# Nanobody substitutions at a strand and helix of a staphylococcal phosphoribosyltransferase

A valine on an exposed strand offers its backbone to a binder, beside a helix bearing both hydrophobic and polar side chains. The site belongs to hypoxanthine-guanine phosphoribosyltransferase, a purine salvage enzyme from Staphylococcus aureus, and the binder is a nanobody. All structures and binding effects described here are computed, and none is measured.

Target sequence: MHNDLKEVLLTEEDIQNICKELGAQLTKDYQGKPLVCVGILKGSAMFMSDLIKRIDTHLSIDFMDVSSYHGGTESTGEVQIIKDLGSSIENKDVLIIEDILETGTTLKSITELLQSRKVNSLEIVTLLDKPNRRKADIEAKYVGKKIPDEFVVGYGLDYRELYRNLPYIGTLKPEVYSN

Starting nanobody: QVQLQESGGGLVQAGGSLRLSCAASGNTSGIFMMGWYRQAPGKERELVASIYGGILLAYADSVKGRFTISRDNAKNTVYLQMNSLKPEDTAVYYCAAQQPLKKLGPYLPETTDDYWGQGTQVTVSS

Numbering is sequential along each chain and follows no antibody scheme. Each step makes substitutions in the reference, the best nanobody so far, and is compared with it.

## The strand edge and helix face

The first step is Leu57Phe, in CDR2. Leu57 lies against target Tyr69, Glu78 and Val79, and its backbone pairs with Val79 and Ile81. Predicted affinity is much lower, and the substitution is dropped. No reliable binding mode emerges, possibly because a rigid ring cannot fit where the two backbones meet.

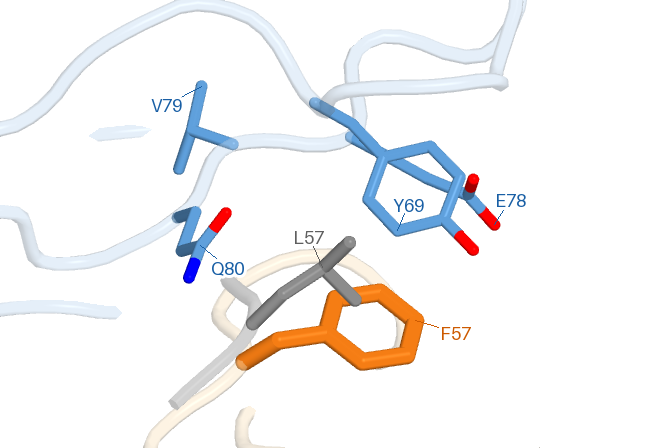
Leu57Phe near target Tyr69, Glu78, Val79 and Gln80, with the old side chain gray, the new one orange and target residues blue. Each close-up shows one of several predicted models, with close polar atoms joined by dashes; only those that persist from model to model count as bonds in the text.

Pro109Phe replaces a CDR3 proline that rests on target Val119. This variant comes out ahead in the prediction and becomes the reference. Phe109 lies against target Gln115 and hydrogen-bonds to it through the backbone. Binder Tyr52 also gains contact with target Glu112, and binder Tyr107 with Leu122 and Ile124. Removing proline frees a backbone NH and may let the loop settle differently.

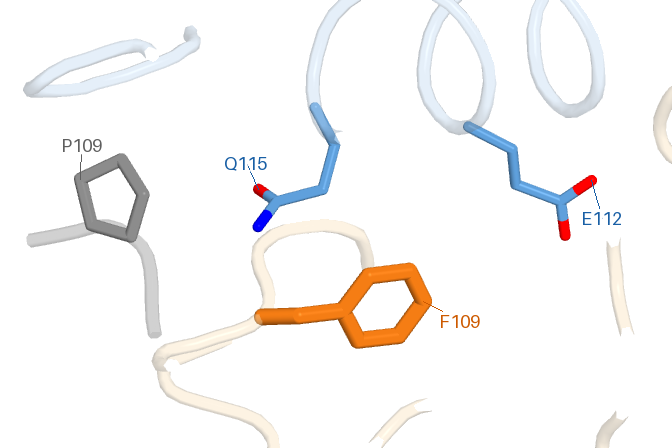
Pro109Phe near target Glu112 and Gln115, with the old binder overlaid on the new pose.

## The hydrophobic patch and its surroundings

Next comes Leu56Tyr + Ala58Leu + Tyr107Phe. In CDR2, Leu56 sits among target Ile81, Ser109, Ile110 and Leu113, while Ala58 grazes Ile81. In CDR3, Tyr107 covers target Thr111, Leu122, Ile124 and Ile138. The combination falls far behind in the prediction and is discarded. Its placement is uncertain. Crowding at position 56 is plausible, but this step cannot separate the three substitutions.

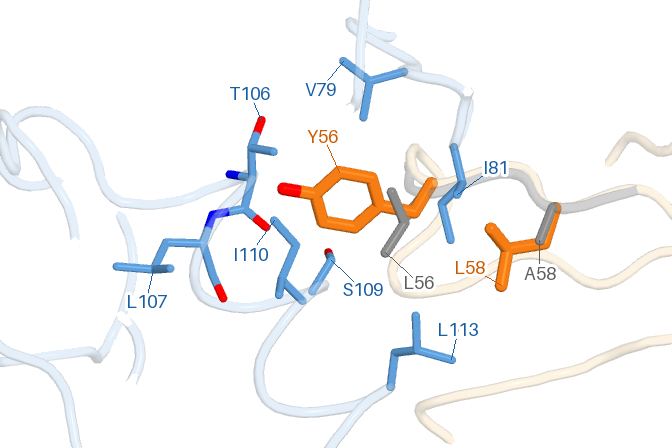
Leu56Tyr + Ala58Leu overlaid on the earlier pose, near target Val79, Ile81, Ser109, Ile110 and Leu113.

Leu56Lys changes only the leucine in that largely hydrophobic patch. Predicted affinity is far lower, with no dependable pose, so leucine stays. Burying a charge among the target's isoleucine and leucine side chains is probably costly.

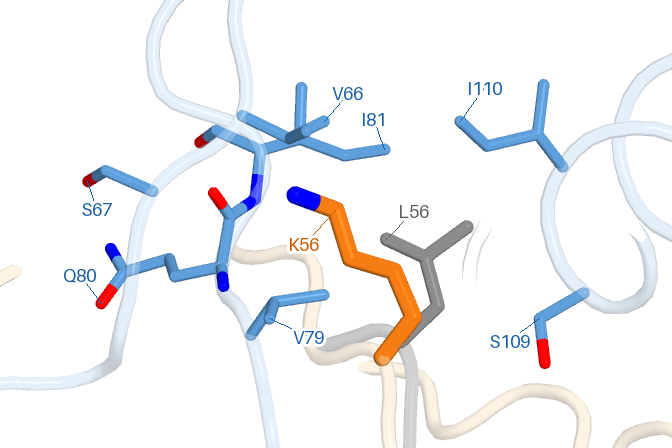
Leu56Lys overlaid on the earlier pose, near target Val66, Val79, Ile81, Ser109 and Ile110.

Leu56Asn puts a neutral amide in place of the same leucine. It too comes out far behind in the prediction, without a settled position on the target, and is dropped. Charge alone therefore cannot explain the pattern. The patch seems to need a nonpolar side chain of about leucine's size.

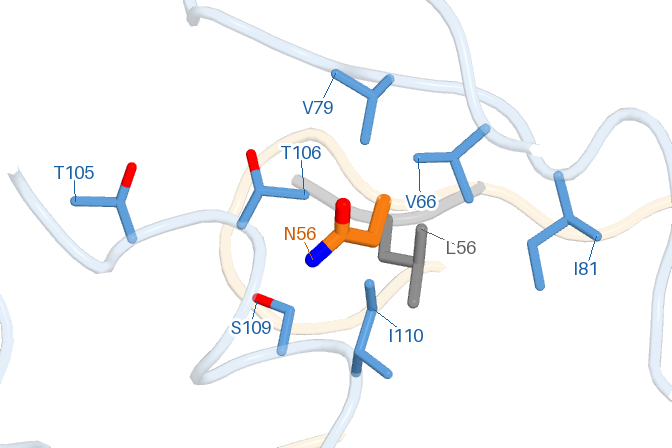
Leu56Asn overlaid on the earlier pose, near target Val79, Ile81, Thr106, Ser109 and Ile110.

Tyr59His alters the CDR2 ring that leans on target Gln80. Predicted affinity is much lower, and tyrosine is retained. The model cannot place the variant with confidence. The smaller, more polar ring may cover Gln80 poorly, though that contact hardly explains so large an effect.

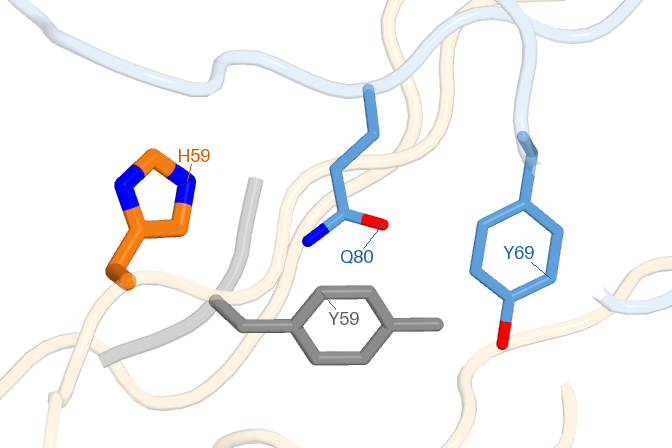
Tyr59His overlaid on the earlier pose, near target Tyr69 and Gln80.

## Residues flanking the strand contact

Ile51Leu + Pro106Asp spans two loops. Ile51 in CDR2 only brushes target Glu78, and the backbone of Pro106 in CDR3 hydrogen-bonds to target Lys108. The pair lands far behind in the prediction and is set aside. No clear pose results. Aspartate might loosen the loop or be repelled by target Asp137, but its effect is not isolated.

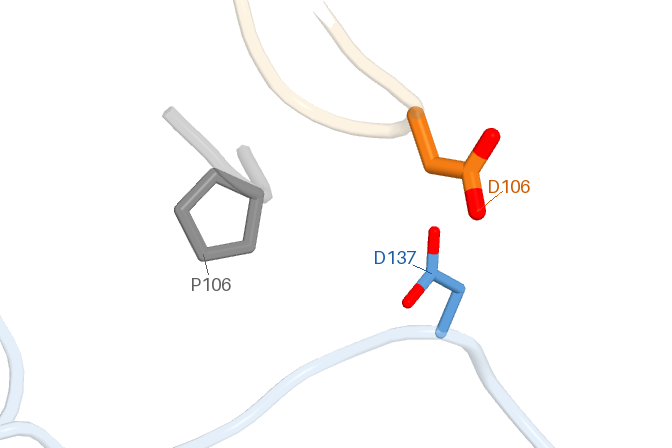
Pro106Asp overlaid on the earlier pose, near target Asp137.

Ala58Leu is then made alone, at the alanine that just reaches target Ile81. Predicted affinity is higher, and the variant becomes the reference. Leu58 packs against Ile81, probably extending the hydrophobic contact beside binder Leu56. Binder Phe32 gains contact with target Ser116, while binder Tyr52 loses its backbone hydrogen bond to Ser109. The earlier triple's predicted loss thus more likely stems from its other substitutions.

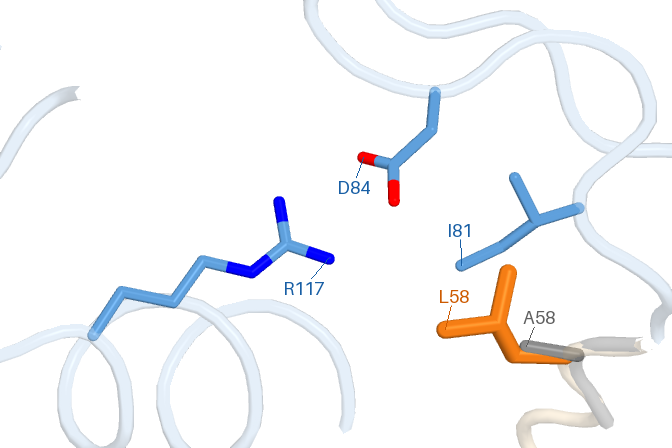
Ala58Leu near target Ile81, Asp84 and Arg117.

Ile51Leu, also alone, revisits the isoleucine that skims target Glu78. Predicted affinity is essentially unchanged, and the reference stands. Leu51 makes no persistent target contact. This points to Pro106Asp as the likelier cause of the earlier pair's result, although the reference has since changed.

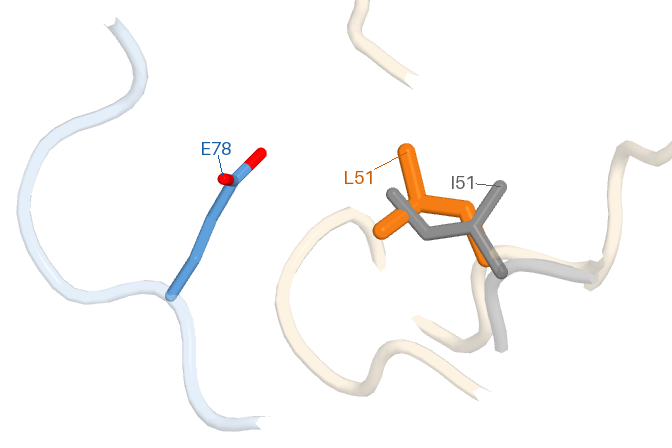
Ile51Leu near target Glu78.

## Polar contacts on the helix and strand

Phe32Tyr + Gln98Lys + Thr111Glu involves CDR1 and CDR3. Phe32 rests on target Glu112 and Ser116, Gln98 lightly touches Ser116, and binder Thr111 has no lasting contact. The set comes out ahead in the prediction and is carried forward. Tyr32 stays on Glu112, Tyr32 and Glu111 both hydrogen-bond to target Gln115, and Lys98 lies against Ser116. Binder Tyr107 gains target Glu123, while binder Leu108 leaves Ser121. Polar groups plausibly suit this side of the helix, but no single substitution can be credited.

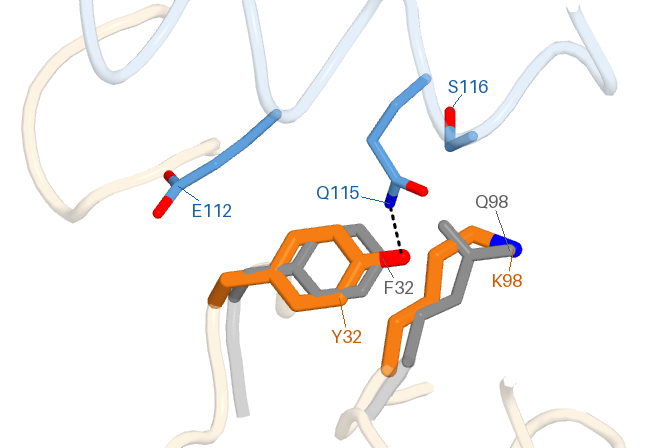
Phe32Tyr + Gln98Lys near target Glu112, Gln115 and Ser116.

Ile51Arg introduces a positive charge where isoleucine now has no stable target contact. Predicted affinity is lower, so isoleucine remains. Yet Arg51 forms a salt bridge with target Glu78, and binder Tyr52 regains its bond to Ser109. The contacts do not explain the loss. Position 51 usually faces the nanobody's core, which may tolerate leucine better than arginine.

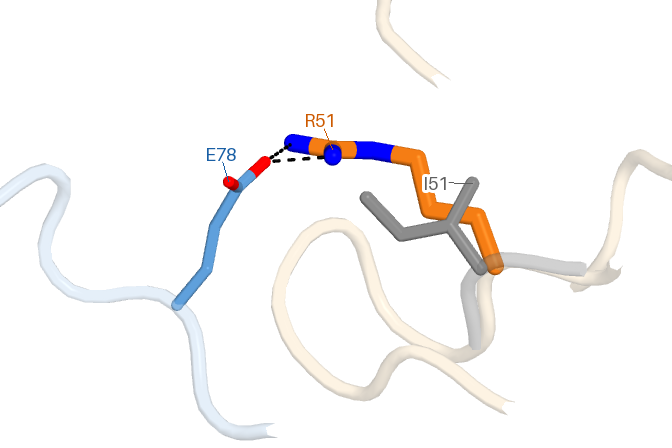
Ile51Arg near target Glu78.

## The CDR3 loop and the CDR2 contacts

Tyr107Gly + Glu111Gly removes two CDR3 side chains. Tyr107 covers target Thr111, Leu122, Glu123, Ile124 and Ile138 and hydrogen-bonds to the Glu139 backbone. Glu111 bonds to target Gln115. Predicted affinity is higher, and this becomes the reference.

The Gly107 backbone now hydrogen-bonds to target Gln115 and to the backbone of Asp137, whereas Gly111 makes no steady contact. Binder Lys103 forms a salt bridge with Asp137, and binder Pro106 packs against it. Binder Tyr32 trades its Gln115 bond for contact with Ser116, which binder Lys98 leaves. The glycines may let the loop fit more closely, though their individual shares are unknown.

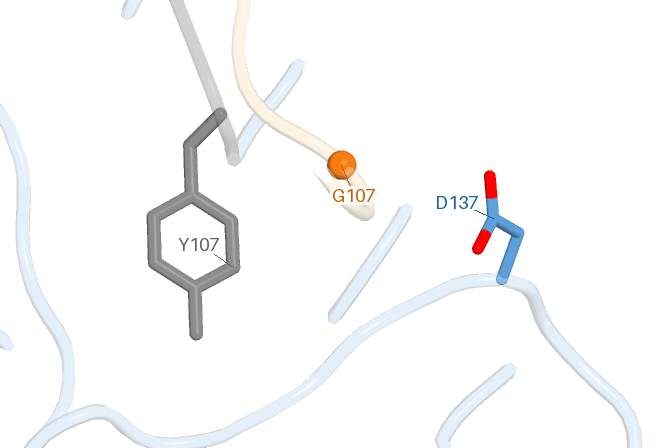
Tyr107Gly near target Asp137, with the old binder overlaid on the new pose.

In Gly54Ser + Leu57Phe + Phe109Leu, the CDR2 glycine being replaced grazes target Glu78. Leu57 touches Glu78 and Gln80 while pairing with the strand, and Phe109 lies on target Glu112 and Gln115, with a backbone bond to the latter. The variant trails far behind in the prediction and is dropped. It has no trustworthy pose. Leu57Phe behaves this way alone and may suffice, leaving the other two unjudged.

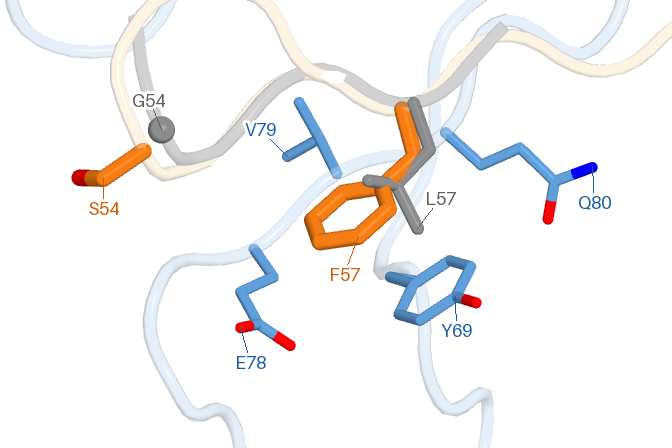
Leu57Phe + Gly54Ser near target Tyr69, Glu78, Val79 and Gln80.

Tyr52Met + Leu108Phe alters both loops. Tyr52 lies on target Glu112 and Leu113 and hydrogen-bonds to Ser116, while Leu108 touches target Leu122. Predicted affinity is much lower, and neither substitution is kept. Met52 retains the packing and adds contacts with Ser109, including a backbone bond. Phe108 extends to Ile124 and Ile138, and binder Lys98 returns to Ser116. However, the hydrogen bond to Ser116 disappears, as does the backbone bond from binder Gly53 to Glu112. These losses may outweigh the added packing, though either substitution could be responsible.

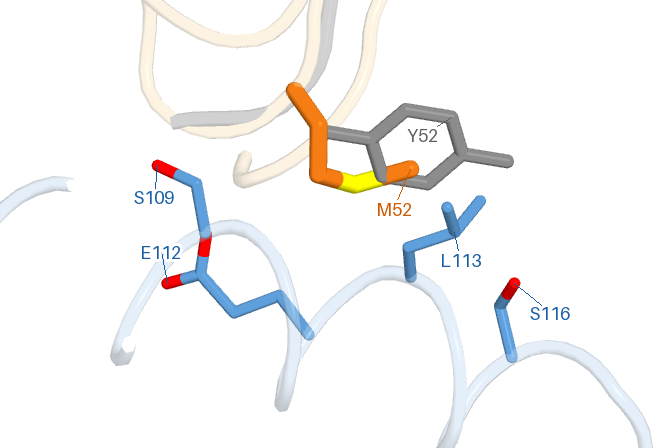
Tyr52Met near target Ser109, Glu112, Leu113 and Ser116.

Leu57Ser + Gly107Leu shrinks the side chain lying on target Glu78 and Gln80 and enlarges the glycine bonded to Gln115 and Asp137. The pair comes out far behind in the prediction, leaving the reference in place. Ser57 preserves the strand pairing and adds a bond to the Val79 backbone, but loses leucine's packing. Leu107 occupies much the same surface as the former tyrosine and lacks glycine's backbone bonds, while binder Pro106 loses target Asp137, Ile138 and Glu139. Either lost strand packing or a displaced CDR3 could account for the result.

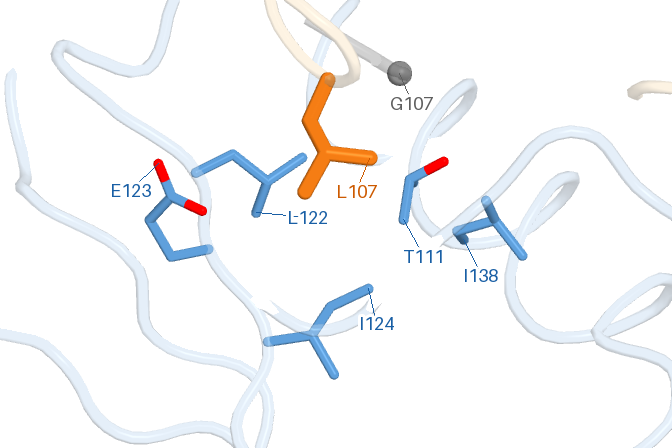
Gly107Leu near target Thr111, Leu122, Glu123, Ile124 and Ile138, with the old binder overlaid on the new pose.

## What the target favors

The best design carries Phe32Tyr + Ala58Leu + Gln98Lys + Tyr107Gly + Pro109Phe + Thr111Gly relative to the start. Its predicted affinity is far higher, and its interface is modelled with confidence.

Final nanobody: QVQLQESGGGLVQAGGSLRLSCAASGNTSGIYMMGWYRQAPGKERELVASIYGGILLLYADSVKGRFTISRDNAKNTVYLQMNSLKPEDTAVYYCAAKQPLKKLGPGLFEGTDDYWGQGTQVTVSS

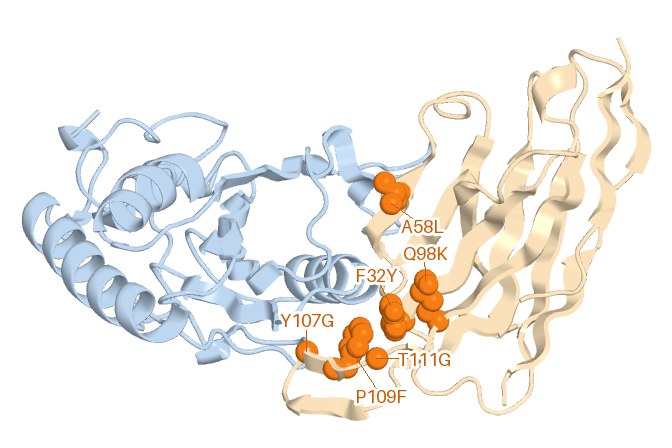
The final complex, with the target pale blue, the binder pale orange and side chains that differ from the start as orange spheres.

The predictions favor a CDR2 whose backbone pairs with target Val79 and Ile81 through binder Ile55 and Leu57. They prefer leucine at 56 in the patch around target Ile81, Ile110 and Leu113, leucine at 57 and 58 along the strand, and tyrosine at 59 over Gln80.

Along the target helix from Glu112 to Ser116, the favored design places aromatic residues at binder positions 32, 52 and 109. In CDR3 it combines Lys103, Pro106 and Gly107 around target Asp137, with Leu108 on Leu122. Support for the choices at 32, 52, 98, 106, 107, 108 and 111 comes only from combined substitutions, and Lys103 is never varied.

The predictions argue against lysine or asparagine at 56, phenylalanine at 57, histidine at 59 and arginine at 51. They also caution against accepting an extra salt bridge or wider packing as a gain in itself, particularly when existing hydrogen bonds are given up.